The target is an RNA polymerase sigma subunit from Mycobacteriaceae, possibly a single domain of it: MPDIVFWVLSDAQLLASYVGGDGSAFEELFRRHHRRLYRVACTLSVNAQDAEDALQEAMISACRGASRFRHDASVLTWLTRILINACTERMRKSLKAQTADIADLADADLDTGGLSGEQDTAVVISRALQRLPVGQRAAVFLVDMHGYSVSQAAAMLGVAEGTIKSRCARGRLSLAAALGYLCPAREV

The starting design was a 65-residue minibinder: MSEEEEALMMFMEKFMSALREARERAEKIEETGEVTEERLEEVEDKLELAMFILRLIKKYYESIQ

The site had a greasy part and a polar part. The binder's first helix lay against target Leu175, Ala176 and Leu179 and reached Thr121. Its second helix ran from charged target residues, including Asp11, Arg36 and Asp120, across Ile125, Val140 and Met145 to Arg172 and Leu173. All structures and binding effects described here were computed, not measured.

The first variant carried L49Y, in the binder's second helix, where Leu49 rested against target Thr121, Ala122 and Ile125. In this variant, the predicted interaction with the target was weakened. No reliable placement emerged for the binder, so it is only an inference that tyrosine was too bulky. The starting design remained the running best.

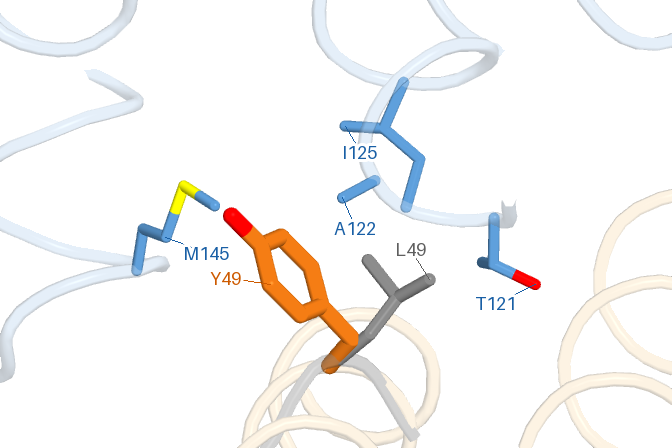
L49Y beside target Thr121, Ala122, Ile125 and Met145, with the old side chain gray, the new one orange and target residues blue. Dashes in these pictures mark polar contacts in a single prediction; the text goes by what most predictions agree on, which may be fewer bonds.

G33T changed a glycine in the binder's loop that had no lasting contact with the target. Its computed effect on binding was negative, and the docking was uncertain. Contacts do not explain this, although the turn may have needed backbone angles that glycine adopts more easily than threonine.

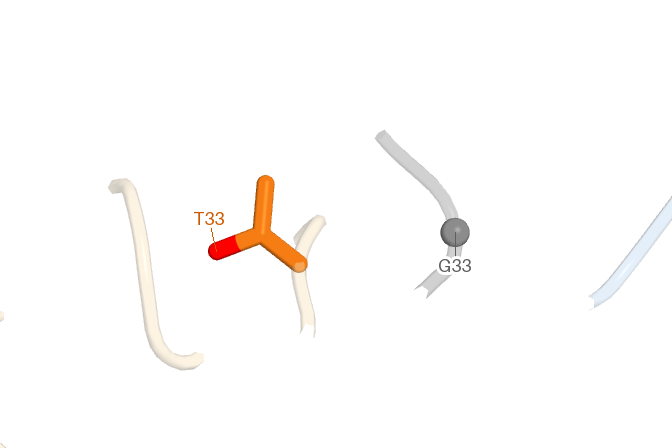
G33T laid onto the earlier design's pose, with no target residue near enough to draw.

E21I replaced a first-helix glutamate that lay against target Thr121 and hydrogen-bonded to both its side chain and its backbone. Compared with the running best, the binder carrying E21I showed a loss of predicted affinity. Its contacts could not be assigned with confidence, but an isoleucine side chain can make neither hydrogen bond, which probably mattered.

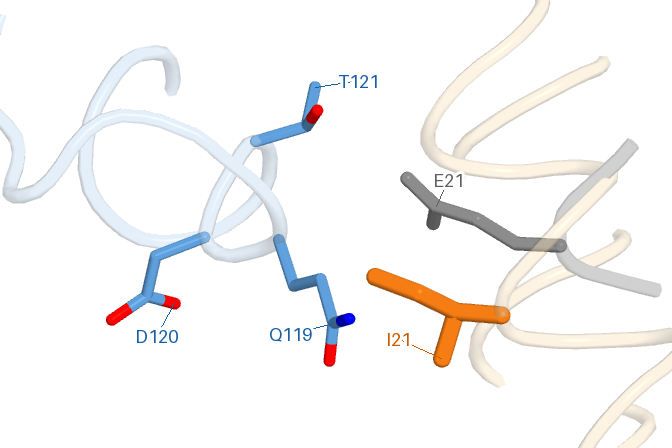
E21I with target Gln119, Asp120 and Thr121.

L49F returned to the binder leucine seated on target Thr121, Ala122 and Ile125. The variant showed poorer modelled binding and no dependable pose. Phenylalanine lacks tyrosine's hydroxyl, so the two results together suggested that the aromatic ring itself fitted poorly.

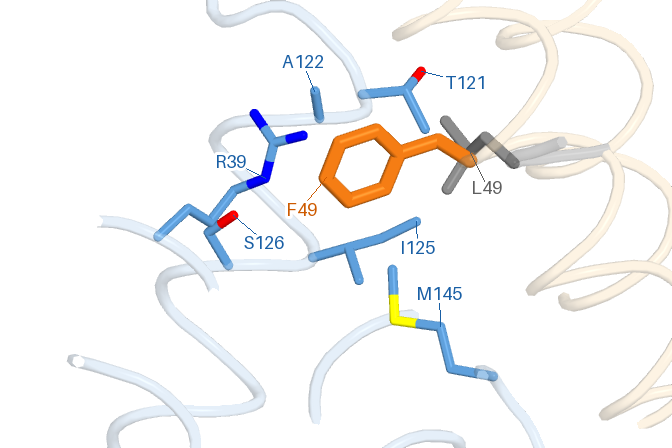
L49F among target Arg39, Thr121, Ala122, Ile125, Ser126 and Met145.

D45N turned a second-helix aspartate, salt-bridged to target Arg36, into its neutral amide. The edit was predicted to destabilize the complex. The new arrangement was unclear, but asparagine is nearly the same size as aspartate, making the missing charge the likely cause.

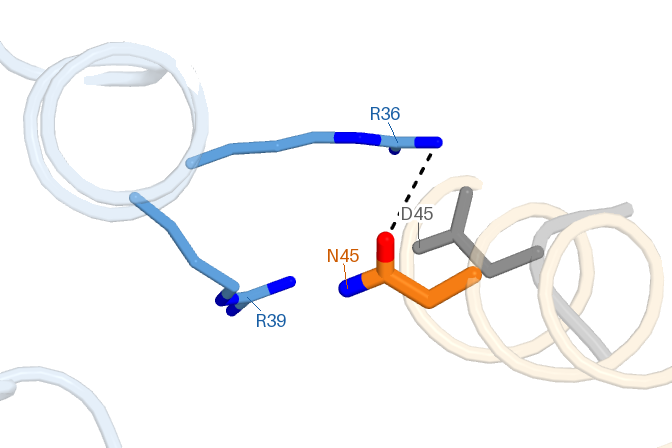
D45N near target Arg36 and Arg39.

E21L put leucine in place of the binder glutamate that hydrogen-bonded to target Thr121. This edit disfavored binding in the prediction and left the binder's position unsettled. Leucine suits a helix better than isoleucine does, so their shared result pointed to lost polar contacts more than to a disturbed helix.

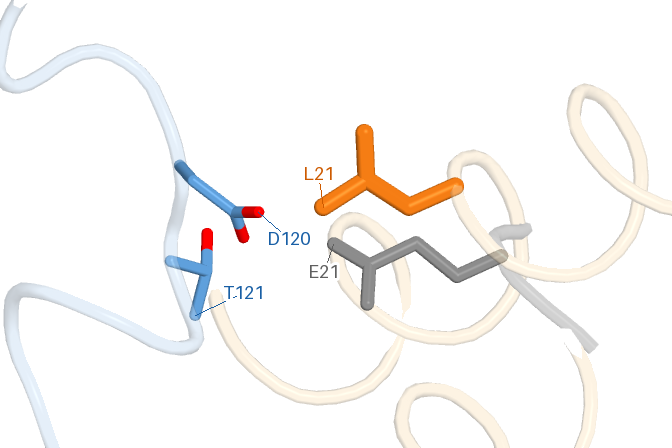
E21L next to target Asp120 and Thr121.

F11Y added a hydroxyl to the first-helix ring that covered target Leu175, Ala176 and Leu179. In this variant, the modelled interaction was weakened, with no trustworthy geometry to inspect. Burying a polar group on such a greasy surface may have been costly.

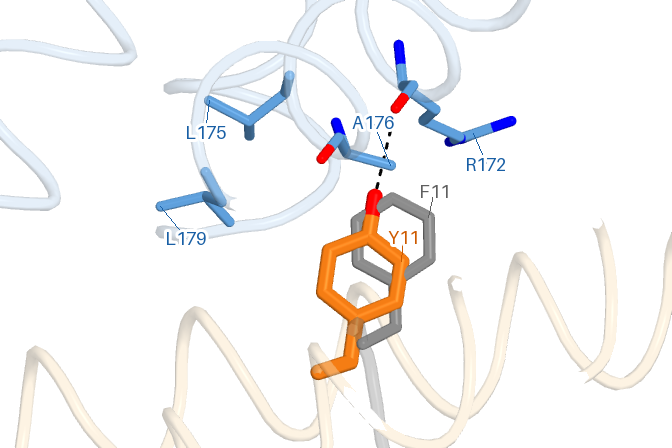
F11Y against target Arg172, Leu175, Ala176 and Leu179.

M10I altered the neighboring binder residue, a methionine touching target Leu179 and Gly180. Its predicted effect on binding was strongly positive. Ile10 touched only Leu179, so added contact at this position did not explain the gain. Perhaps a shorter, stiffer side chain gave up less freedom on binding. This variant became the running best, and M10I was carried forward.

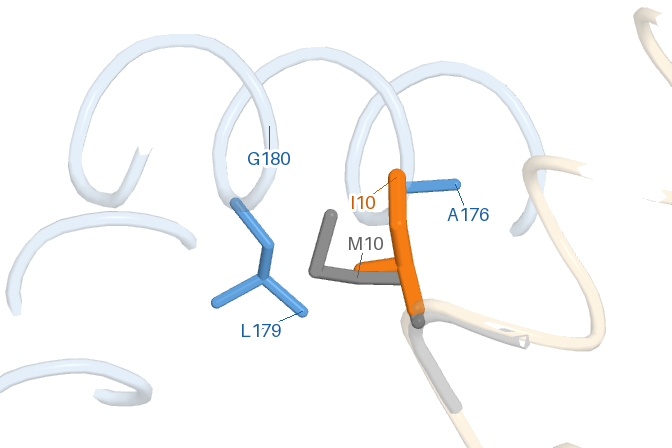
M10I with target Ala176, Leu179 and Gly180.

K14F replaced a first-helix lysine that, in the running best, lay along target Ile125, Leu179 and Cys183. The binder carrying it showed essentially no change in computed affinity. Phe14 kept Leu179 and Cys183 and exchanged Ile125 for Val124. Elsewhere, gains included binder Glu13 meeting target Arg186, while binder Phe52 lost target Met145. Lysine's hydrocarbon stem may already have supplied enough packing, and Lys14 stayed.

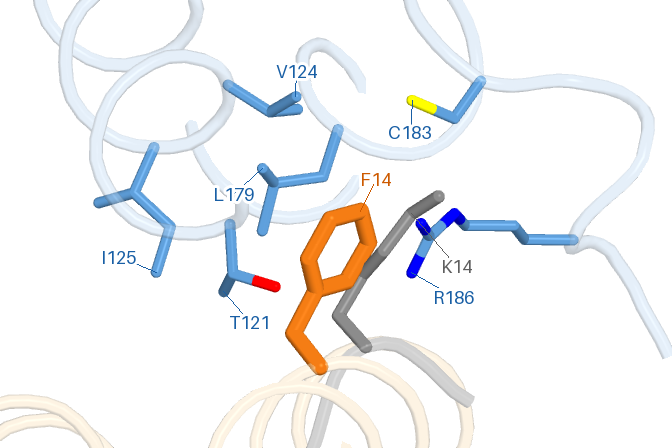
K14F among target Thr121, Val124, Ile125, Leu179, Cys183 and Arg186.

Y60V shortened a residue near the end of the binder's second helix, where tyrosine leaned on target Leu173. The variant showed far better predicted binding. Val60 touched both Arg172 and Leu173 of the target. Binder Glu3 also gained a salt bridge to target Arg170 and contact with Leu173, and binder Ile10 reached target Ala176, although binder Lys14 left target Ile125. The smaller side chain plausibly let this end of the binder settle closer. Y60V joined M10I in the running best.

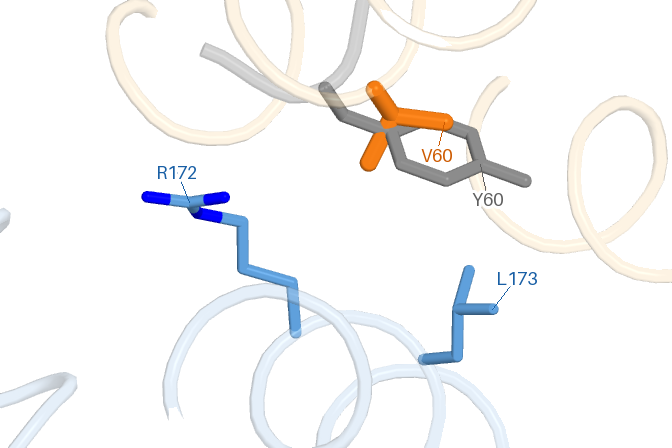
Y60V beside target Arg172 and Leu173.

F11W enlarged the binder ring resting on target Leu175, Ala176 and Leu179. The computed outcome was a less stable complex. Trp11 kept those partners and added a hydrogen bond to the backbone of target Arg172. However, binder Leu49, Phe52 and Arg55 lost contacts with target Ile125, Val140 and Asp144, respectively. The larger ring may have propped the second helix away, so that a local gain cost more elsewhere. Like tyrosine, tryptophan was not kept.

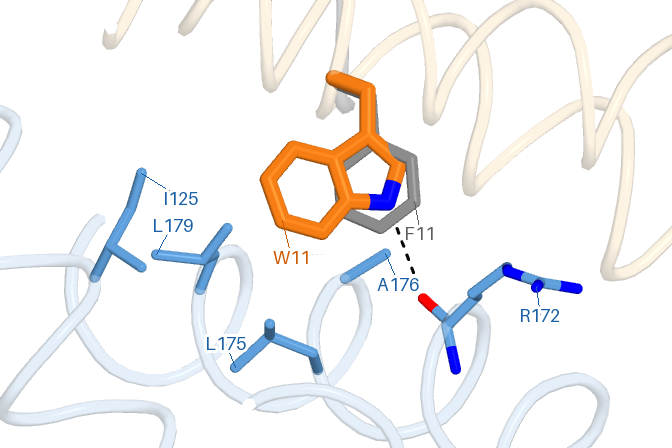
F11W with target Ile125, Arg172, Leu175, Ala176 and Leu179.

L56K introduced a charge in the second helix, where leucine nestled against target Asp144 and Arg172. The edit was predicted to disfavor binding strongly, and no credible pose was found. Although Asp144 offered an opposite charge, a lysine here would probably be partly buried and repelled by Arg172.

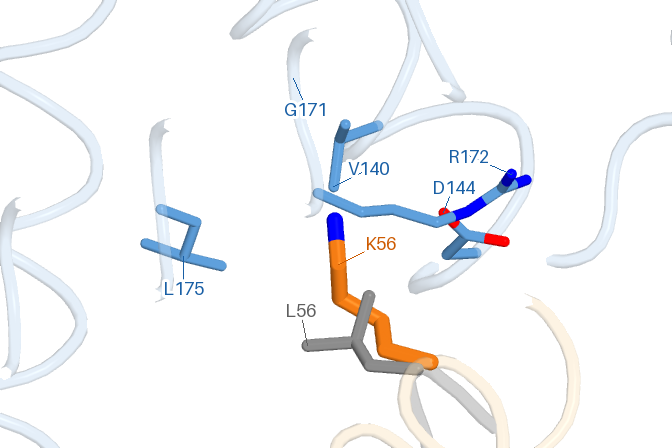
L56K laid onto the earlier design's pose, with target Val140, Asp144, Gly171, Arg172 and Leu175.

R55N replaced the adjacent binder arginine, which hydrogen-bonded to the backbone of target Asp144 and Met145. In this variant, the predicted interaction was roughly preserved. Asn55 kept only the bond to Asp144, and binder Glu21 lost its packing against target Asp120. A shorter donor apparently sufficed, but the running best retained Arg55.

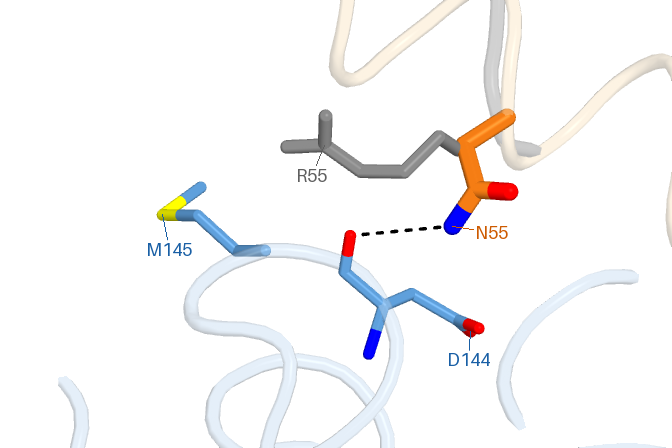
R55N near target Asp144 and Met145.

K46N removed a second-helix lysine's charge, which had paired with target Asp120. The modelled effect on binding was about neutral. Asn46 found no steady partner, and the bridge from binder Glu3 to target Arg170 also disappeared. These ion pairs may have contributed little, as is common where water competes for them. The edit was not carried forward.

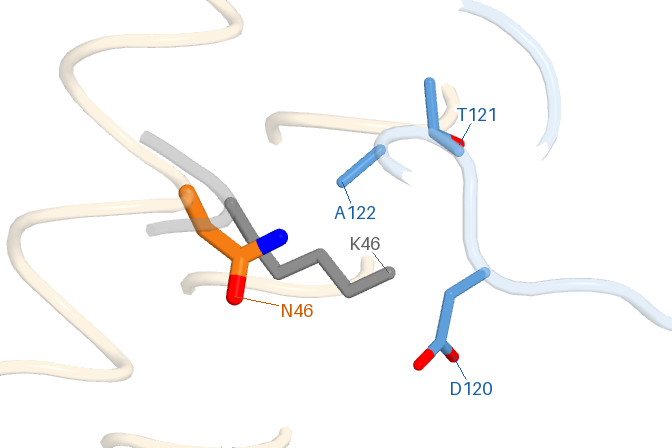
K46N with target Asp120, Thr121 and Ala122.

E3D shortened the glutamate near the start of the binder that paired with target Arg170 and touched Leu173. Relative to the running best, expected affinity was about the same. Asp3 lost the salt bridge and only grazed Leu173, again suggesting that this ion pair was dispensable. Glu3 remained.

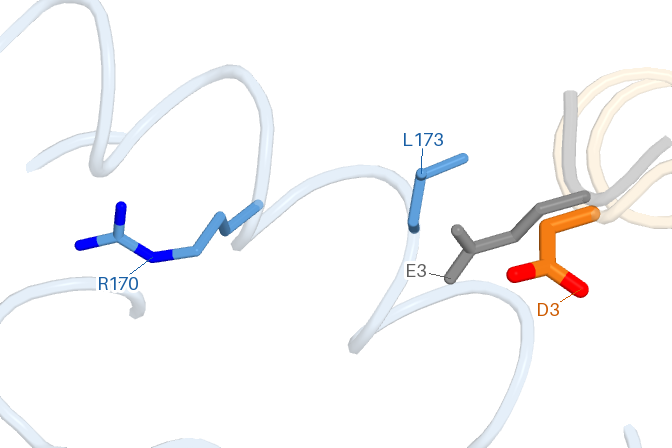
E3D beside target Arg170 and Leu173.

E41Q neutralized a second-helix glutamate that just brushed target Arg36 and, in the starting design, had sat near target Asp11. The variant showed better predicted binding. Gln41 packed against target Leu76, while binder Glu37 gained contact with target Asp11 and binder Glu38 formed a salt bridge with target Arg36. Removing a charge from this acidic cluster likely eased repulsion and let its neighbors engage. The edit was kept.

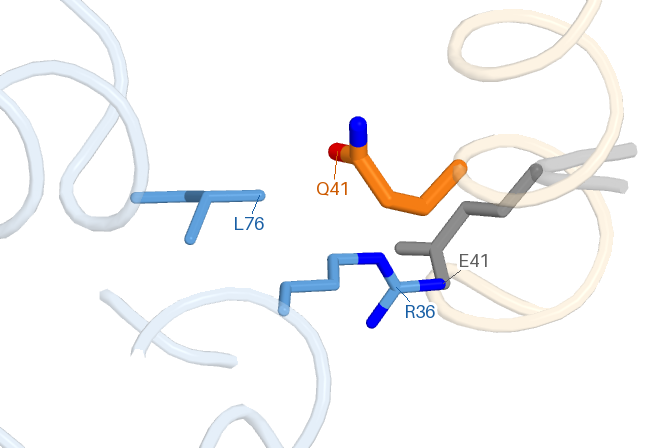
E41Q with target Arg36 and Leu76.

The best design overall combined M10I, Y60V and E41Q, and was predicted to bind far better than the start, with a confidently modelled interface: MSEEEEALMIFMEKFMSALREARERAEKIEETGEVTEERLQEVEDKLELAMFILRLIKKVYESIQ

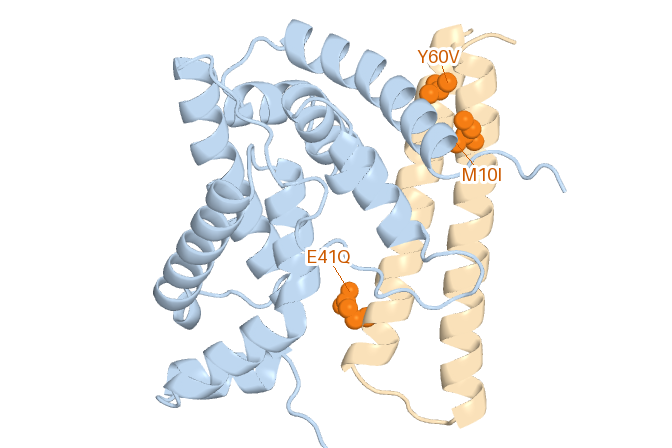
The final complex, with the target pale blue, the binder pale orange and the side chains changed by M10I, E41Q and Y60V as orange spheres.

For this target, the predictions favored a hydrophobic center built from closely sized side chains. On the binder, that meant Phe11 on target Leu175, Ala176 and Leu179, Leu49 on target Thr121, Ala122 and Ile125, and Leu56 against target Asp144 and Arg172. Binder Phe52 also lay in this center but was never edited. The largest predicted gains came from compact, branched residues, Ile10 on target Leu179 and Val60 on target Arg172 and Leu173.

Around that center, the predictions favored binder Glu21 for hydrogen bonds to target Thr121, Asp45 opposite target Arg36, and neutral Gln41 beside target Leu76. Binder positions 3, 14, 46 and 55 each tolerated the one alternative tried. The changes to avoid were larger rings at 11, aromatics at 49, lysine at 56, aliphatic residues at 21, loss of the charge at 45 and threonine at Gly33. Most of these were tried only on the starting design, where even a loop edit unsettled the pose, so the explanations for them remain tentative.